# Substitutions in a minibinder against an ABC transporter ATP-binding protein

The target is an ABC transporter ATP-binding protein from the Terrabacteria group, or possibly one domain of it.

Target sequence: MEQLLVKDLSIGYEHHVLHSSITFSIQKKDYLCVIGENGSGKSTLLKTLLGLIPSLSGTIHFDPKVTIGYLPQQRNIQADFPASVKEVVLSGFIAQLKWRPFYSQKEKEKAYFFMKKMGIDSFCDKTFATLSGGQQQRVLLARALCASQELLFLDEPTAGLDEQVTHELYSLIDELNQTEGMTIVMITHDRQYALKRASHILSFEKDFFFGKKEDYLGEKE

Starting binder sequence: DEEEEEEEREDRKLEEKADELREEFSEIRERRRRNPGSGDPEIREAFEKLFEKIHKLLVKINMRFNFSLLRIARRVFRELIAEYFR

The predicted pose of the binder on its target:
């Protein structure tokens, strides 16, 4: 069933429409890569879908049973805050707290499990800001997994990382989709990776496109 | 750039909202203090509506990765819960 349905969406700012007539849908287990040049509206779309920026028009409908994990673009993260790795990862549970003032023991155990899965459990008491960029992305991915085991929005998760670290992070994300059946929406400038791995492409290149990767490749011919 | 300006404006709106909710808490607490026993369901409902507003704010702050404000907002939230059950 559809996890997300977007109809006639217009995105942009108060005085500037970046794109209009955006229509697409996402099914369970899809791997959607959003590609295009810098400044084309990729991150604006993602933030609009998440409600961080208001839409200009159109409709966005999430299945109400679907939870969402979000890994933000690195430059949008407060760089000098003193939070520990553990504190950052546990914050993934905030939407689930409702009226509870503290995390449950089960939530603490899940956080540790995801930290271990991402290979950063040994840093749990360290200050997040002191970690390498690759370690920070793994921490943020663990946080996103605390928030959702269903749908992940990843905003340029490998930007600024060296080739080896990028490869390792892609392998972790691929496993989440292929083995654990998570739905992935990834903003990326890495067109080569997107065309190799995605199930669907949403392109903000000169001509807007949404569809299966195979159809995108056929249209370019 | 326009995206950066919009992000800064949204963060300021969150800070303003947090201040508004803190004032609302003070008002409800004062009503409770002045009218012990009377309007009990109305005061309870007011607290519960405020909890819902603050939880929504916490979720937005968290999604914007403003951990400085998040720590403050969570501390206030814990005080609210303690006051509600007192």
């Amino acid at each position: 069933m559809e996890q997300l349905l977007v109809k006639d969406l217009s995105i942009g700012y108060e005085h500037h429409v970046l794109h209009s007539s955006i229509t697409f849908s996402i099914q369970k287990k899809d791997y959607l890569c959003v590609i295009g040049e810098n400044g084309s509206g990729k991150s604006t779309l993602l933030k609009t879908l998440l409600g961080l920026i208001p839409s200009l028009s159109g409709t966005i409908h999430f299945d109400p049973k679907v939870t969402i994990g979000y890994l933000p673009q690195q430059r949008n993260i407060q760089a000098d805050f003193p939070a520990s790795v553990k504190e950052v990862v546990l914050s993934g549970f905030i939407a689930q707290l409702k009226w509870r003032p503290f995390y449950s023991q089960k939530e603490k155990e899940k956080a540790y499990f995801f930290m271990k899965k991402m290979g950063i459990d040994s840093f749990c008491d360290k200050t997040f800001a002191t970690l390498s960029g690759g370690q920070q992305q793994r921490v943020l991915l663990a946080r996103a997994l605390c928030a959702s085991q269903e749908l992940l929005f990843l905003d340029e998760p490998t930007a600024g990382l060296d080739e080896q670290v990028t490869h390792e992070l892609y392998s972790l994300i691929d496993e989440l989709n292929q083995t654990e059946g998570m739905t992935i929406v990834m903003i990326t400038h890495d067109r080569q990776y997107a065309l190799k791995r995605a199930s669907h492409i949403l392109s903000f290149e000169k001509d807007f496109f949404f569809g299966k990767k195979e159809d995108y490749l056929g249209e370019k011919e | 750039d326009e995206e950066e300006e919009e992000e800064e404006r949204e963060d300021r709106k969150l800070e303003e909202k947090a201040d508004e909710l803190r004032e609302e808490f003070s008002e409800i607490r004062e009503r409770r203090r002045r009218n012990p026993g009377s309007g009990d369901p109305e005061i309870r409902e007011a607290f519960e509506k405020l909890f819902e507003k603050i939880h929504k704010l916490l979720v937005k702050i968290n999604m914007r990765f403003n951990f400085s404000l998040l720590r403050i907002a969570r501390r206030v939230f814990r005080e609210l819960i303690a006051e509600y059950f007192r």

All structures here are predicted, and every change in binding is a computational model's assessment of them rather than a measurement.

## F67L

Q: What happens when F67L replaces an aromatic ring with leucine near the start of the binder's third helix?

A: The substitution is predicted to be harmless, and the starting design remains the running best. F67 rests against target F81 and V88, and its backbone hydrogen-bonds to target Q78. Leucine keeps only the F81 contact, while binder H55 gains a hydrogen bond to the backbone of target I94. A smaller hydrophobic side chain appears sufficient here.

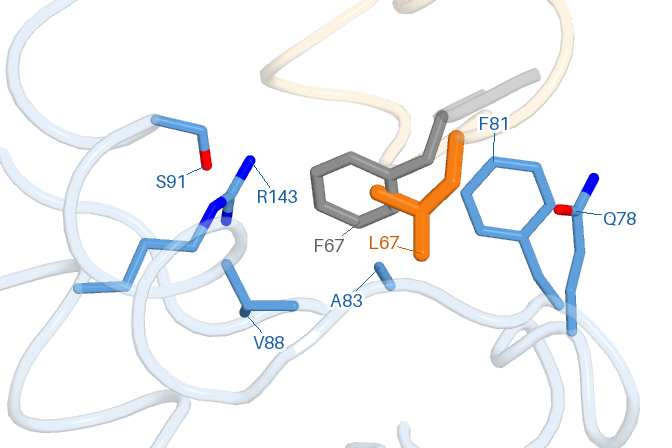
F67L is shown with the old side chain in gray, the new one in orange and target residues, including Q78, F81 and V88, in blue. These views use one predicted model apiece and draw its polar contacts as dashes; the description keeps to bonds found in a majority of the models.

## L58V

Q: L58V shortens a hydrophobic side chain in the binder's second helix. How does the variant fare?

A: The modelled interface holds steady, so the running best stays. Both leucine and valine only graze target I94, which suggests there is little packing to lose.

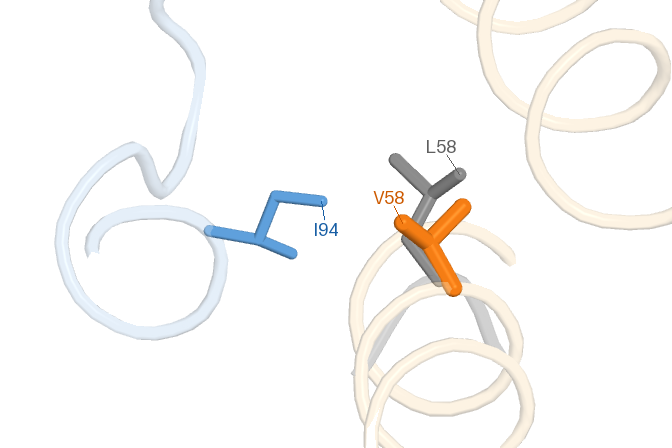
L58V is shown beside target I94.

## R78K

Q: R78K exchanges one positive side chain for another in the third helix. What is the effect?

A: The exchange is predicted to be harmless and is not carried forward. R78 lies against target P101 and F102 and hydrogen-bonds to the P101 backbone, whereas lysine retains only the packing with P101. Nearby, binder R74 loses its hydrogen bond to target Y103 but gains contact with target I94. The extra interactions of arginine at position 78 seem dispensable.

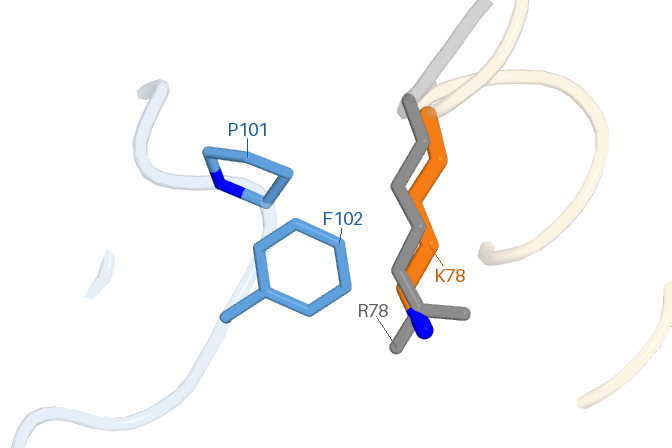
R78K is shown with target P101 and F102.

## E48D

Q: What follows when E48D shortens an acidic side chain in the second helix?

A: The modelled interface neither improves nor deteriorates, leaving the running best in place. Aspartate meets target W99 as glutamate does. Elsewhere, binder E3 gains a salt bridge to target R75, and binder F67 and S68 lose their hydrogen bonds to target Q78, a sign that those bonds may not be essential.

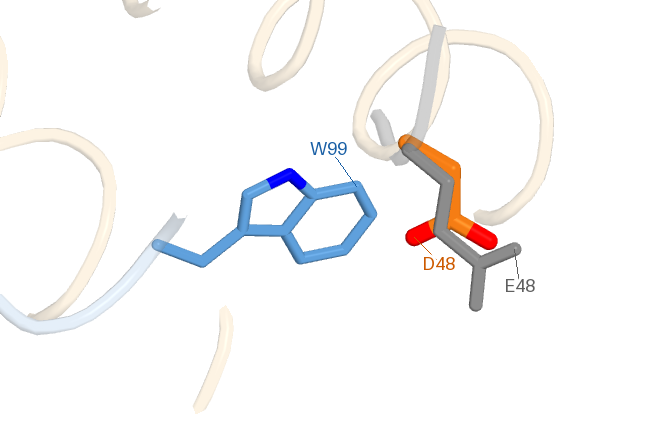
E48D is shown next to target W99.

## E3D/F51Q/L58K

Q: E3D/F51Q/L58K shortens an acid in the first helix and puts glutamine and lysine into the second. How does the combination compare with the running best?

A: The modelled interface deteriorates sharply, and the variant is dropped. Binder E3 contacts target Y13 and forms a salt bridge with target K47; the shorter aspartate loses that bridge and only brushes target Y13 and R75. Binder Q51 still meets target W99, but with a polar amide in place of an aromatic ring. Binder K58 brings a charge near hydrophobic target I94, with which it has little contact.

The lost salt bridge, poorer packing against tryptophan or the new charge could each contribute. Because the substitutions arrive together, none can be singled out.

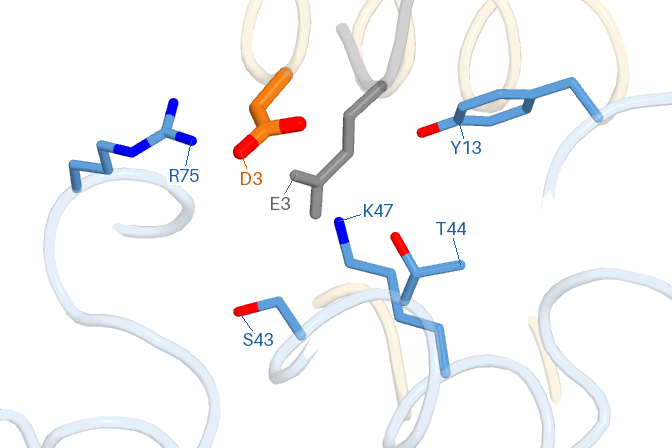
E3D is shown among target residues including Y13, K47 and R75.

## N62D

Q: N62D turns an amide into a similarly shaped acid late in the second helix. What does the model predict?

A: This substitution is predicted to be harmful, so the running best keeps asparagine. N62 nestles against target S91 and I94, hydrogen-bonding to the side chain and backbone of S91 and to target R143. Aspartate preserves much of this and forms a salt bridge with R143, but loses the bond to the S91 backbone.

Asparagine can donate a hydrogen bond to a backbone carbonyl, which charged aspartate cannot do. The salt bridge probably fails to repay that loss and the cost of stripping water from a carboxylate, although contacts lost elsewhere may also matter.

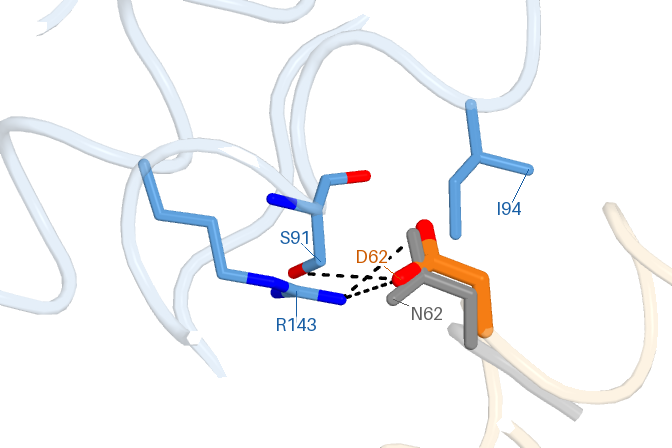
N62D is shown with target S91, I94 and R143.

## R78I

Q: How does the binder respond when R78I replaces a charge with a branched hydrocarbon in the third helix?

A: Isoleucine is predicted to be harmless, and the running best is unchanged. It maintains contact with target P101 and F102 while giving up the hydrogen bond to the P101 backbone. Binder R74 also disengages from target Y103. Arginine, lysine and isoleucine all offer carbon atoms to P101, which may be all that position 78 needs to supply.

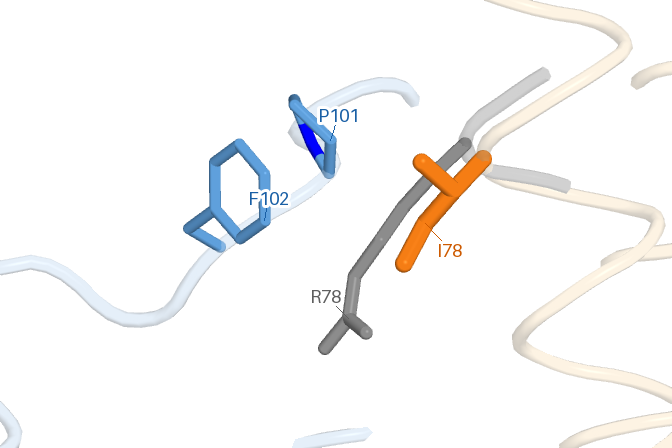
R78I is shown alongside target P101 and F102.

## F65K

Q: F65K places lysine in the loop between the binder's second and third helices. What is the result?

A: It is predicted to be very harmful and is discarded. F65 sits among target Y70, P72, L140 and R143, and of these lysine retains only P72. A flexible, charged chain probably fills this largely hydrophobic site poorly, and it may also be repelled by R143.

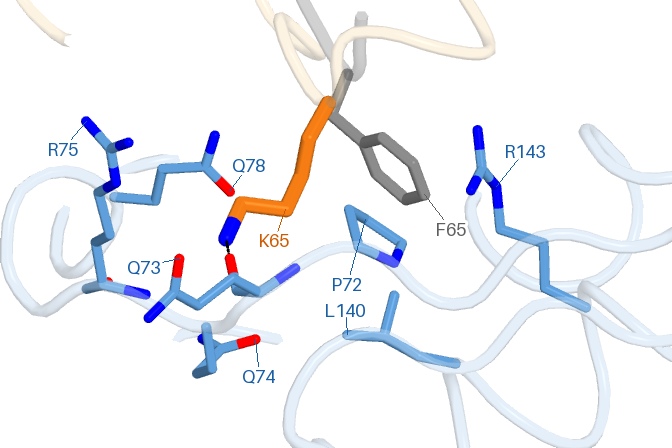
F65K is shown amid target residues including P72, L140 and R143.

## F77K

Q: F77K makes the same chemical exchange in the third helix. What is the result there?

A: The modelled interface improves, and this variant becomes the running best. F77 leans on target W99, whereas lysine hydrogen-bonds to the backbone of target K98. Binder F51 gains contact with target K98, and binder L58 with target I94. Farther away, binder F65 leaves target P72, and the backbone bonds from binder F67 and S68 to target Q78 disappear.

Lysine plausibly suits this position because its amino group finds a backbone partner while other binder residues still cover W99. The accompanying shifts may share in the benefit.

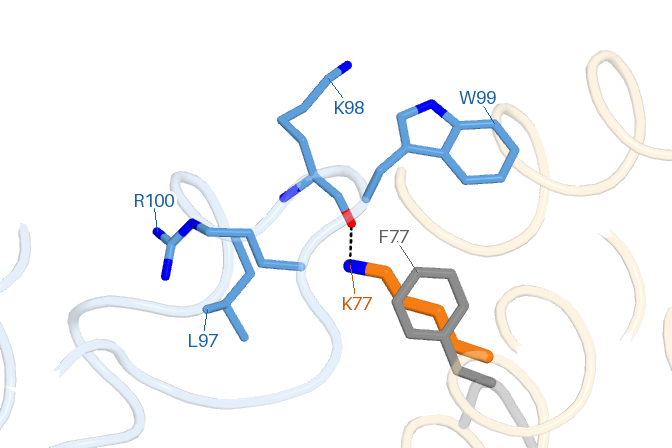
F77K is shown with target L97, K98, W99 and R100.

## R74L

Q: With F77K carried forward, what does R74L do one turn earlier in the third helix?

A: The modelled interface is about as good as before, so the running best stays. R74 lies against target Y103 and hydrogen-bonds to it; leucine only skims target I94, L97 and Y103. As the variants at position 78 also suggest, the bond to Y103 appears to add little.

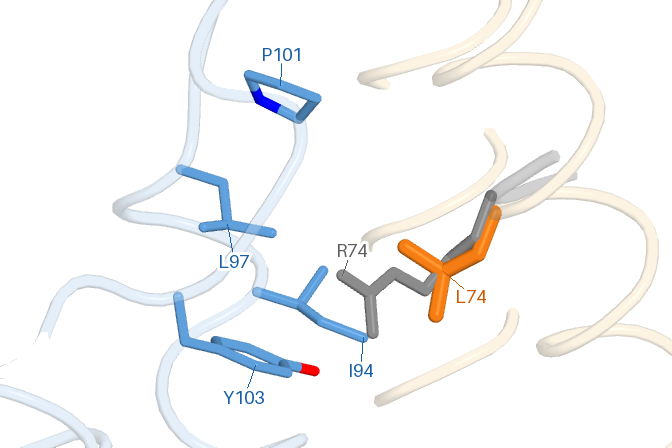
R74L is shown with target I94, L97, P101 and Y103.

## R9H

Q: R9H puts a shorter, mostly neutral side chain into the first helix. How does it fare?

A: Histidine is predicted to be harmless but is not adopted. R9 forms a salt bridge with target E14, while H9 has no consistent partner on the target. Water competes strongly for exposed charges, which could explain why this bridge is expendable.

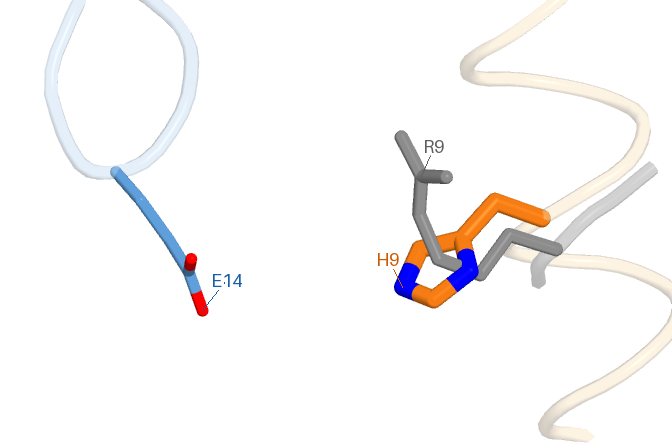
R9H is shown with target E14.

## E7W

Q: What happens when E7W exchanges an acid for a bulky aromatic group in the first helix?

A: There is no clear net change in the modelled interface, and the running best stands. The salt bridge from E7 to target K47 gives way to tryptophan packing against target K47, L52 and N76. Among other shifts, binder D1 gains a salt bridge to target R75, and binder N62 loses a hydrogen bond to target S91. Gains and losses may simply cancel.

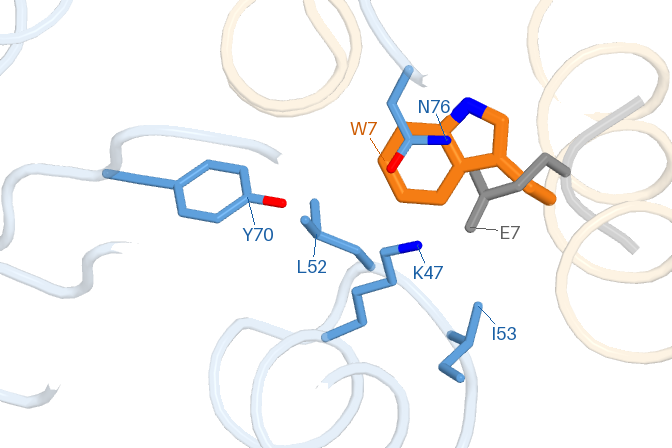
E7W is shown among target residues including K47, L52 and N76.

## K60L

Q: K60L removes a positive charge from the second helix. What is the effect?

A: The substitution is predicted to be harmless, and the running best retains lysine. Either side chain makes only glancing contact with target G51 and L52, so leucine probably buries little extra surface. Binder S68 regains hydrogen bonds to target Q78 without evident benefit.

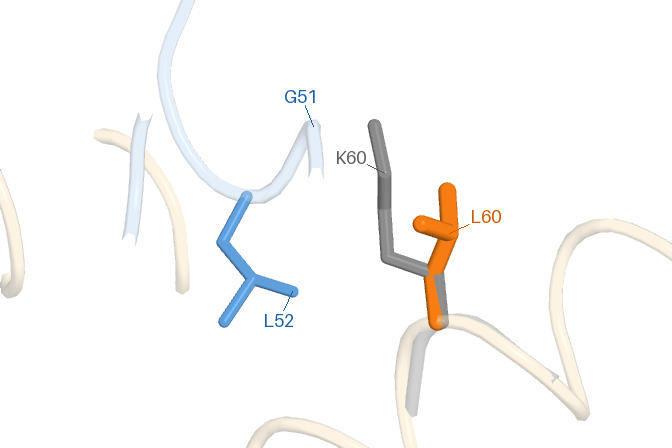
K60L is shown near target G51 and L52.

## H55V/F65Q/F67L

Q: H55V/F65Q/F67L replaces rings in the second helix, the following loop and the third helix. How does this variant compare?

A: The modelled interface deteriorates greatly, and none of the substitutions is kept. Binder V55 still touches target K98 but loses histidine's packing and backbone hydrogen bond with target A95. In the running best, F65 is surrounded by target I77, V88, F128, L140 and R143; glutamine instead touches target P72 and hydrogen-bonds to R143. Binder F67 spans target A83, E87, V88 and S91, while leucine meets only target F81.

Losing F65 is a likely cause, since F65K is also predicted to be very harmful and F67L alone harmless. Both of those variants derive from the starting design, however, and H55V is not tested alone, so the attribution is uncertain.

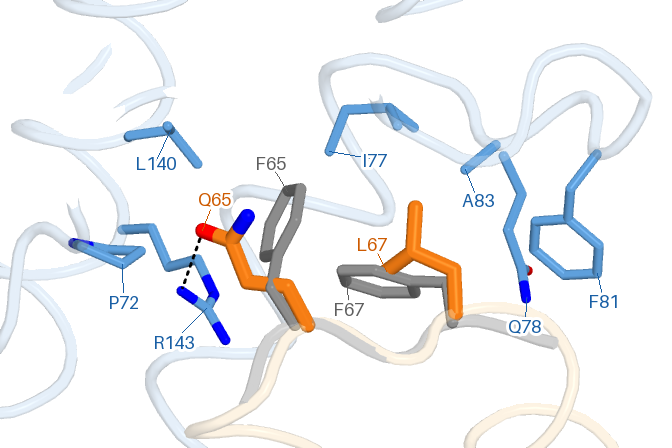
F65Q and F67L are shown with target residues including P72, F81, L140 and R143.

## E6M/E10I/F51H

Q: E6M/E10I/F51H swaps acids for hydrophobic residues in the first helix and puts histidine into the second. What follows?

A: The combination is predicted to be helpful and becomes the running best. Binder M6 lies against target Y13, as glutamate does. Binder E10 hardly reaches target L52 and P54, whereas isoleucine settles against target K47 and I53. Binder H51 preserves phenylalanine's contacts with target K98 and W99 and adds a hydrogen bond to the K98 backbone. Binder M63 and R64 also gain contact with target Y70 and L52, respectively, while binder L58 eases away from target I94.

Added hydrophobic packing and a ring that can hydrogen-bond are both plausible reasons, but no variant separates them.

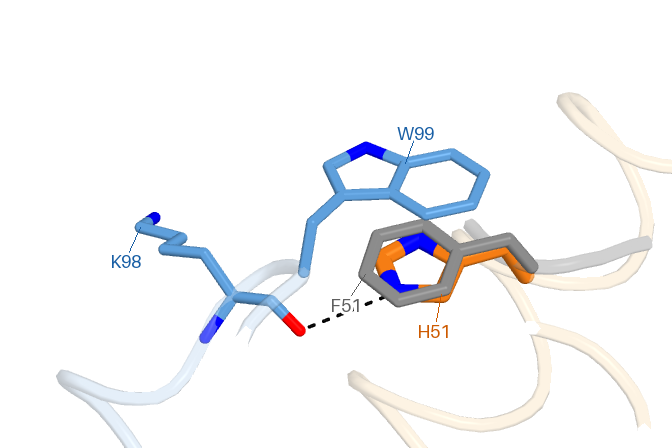
F51H is shown beside target K98 and W99.

## The final design and what the target favors

The best design overall carries E6M/E10I/F51H/F77K, and its confidently modelled interface improves on that of the start.

Final binder sequence: DEEEEMEERIDRKLEEKADELREEFSEIRERRRRNPGSGDPEIREAFEKLHEKIHKLLVKINMRFNFSLLRIARRVKRELIAEYFR

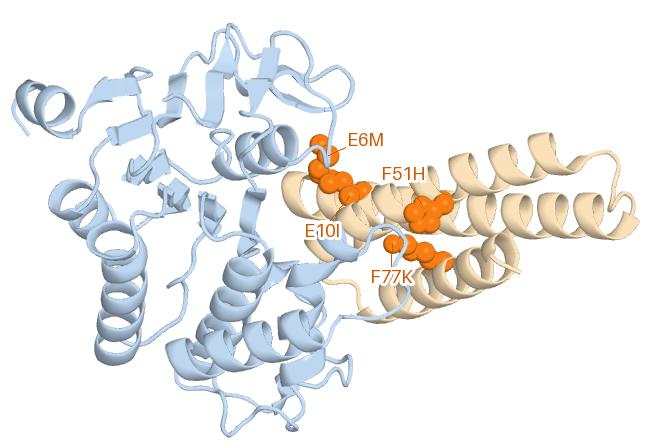
The whole final complex is shown with the target in pale blue, the binder in pale orange and the side chains changed by E6M/E10I/F51H/F77K as orange spheres.

The predictions favor a binder that places phenylalanine at position 65, in the hydrophobic site around target L140, and a neutral amide at position 62, facing target S91 and R143. They also favor hydrogen-bond donors aimed at the backbone of target K98: lysine at binder position 77 and, less certainly, histidine at 51, whose ring also covers target W99. Hydrophobic residues at binder positions 6 and 10, facing target Y13 and I53, are supported only together with that histidine.

Binder positions 7, 9, 48, 58, 60, 67, 74 and 78 tolerate the single substitutions tried, even where a salt bridge or hydrogen bond disappears. The predictions argue against lysine, and probably glutamine, at position 65, aspartate at 62, and the combination E3D/F51Q/L58K. Overall, they favor keeping the target's hydrophobic site filled while giving its available backbone carbonyls a hydrogen-bond partner.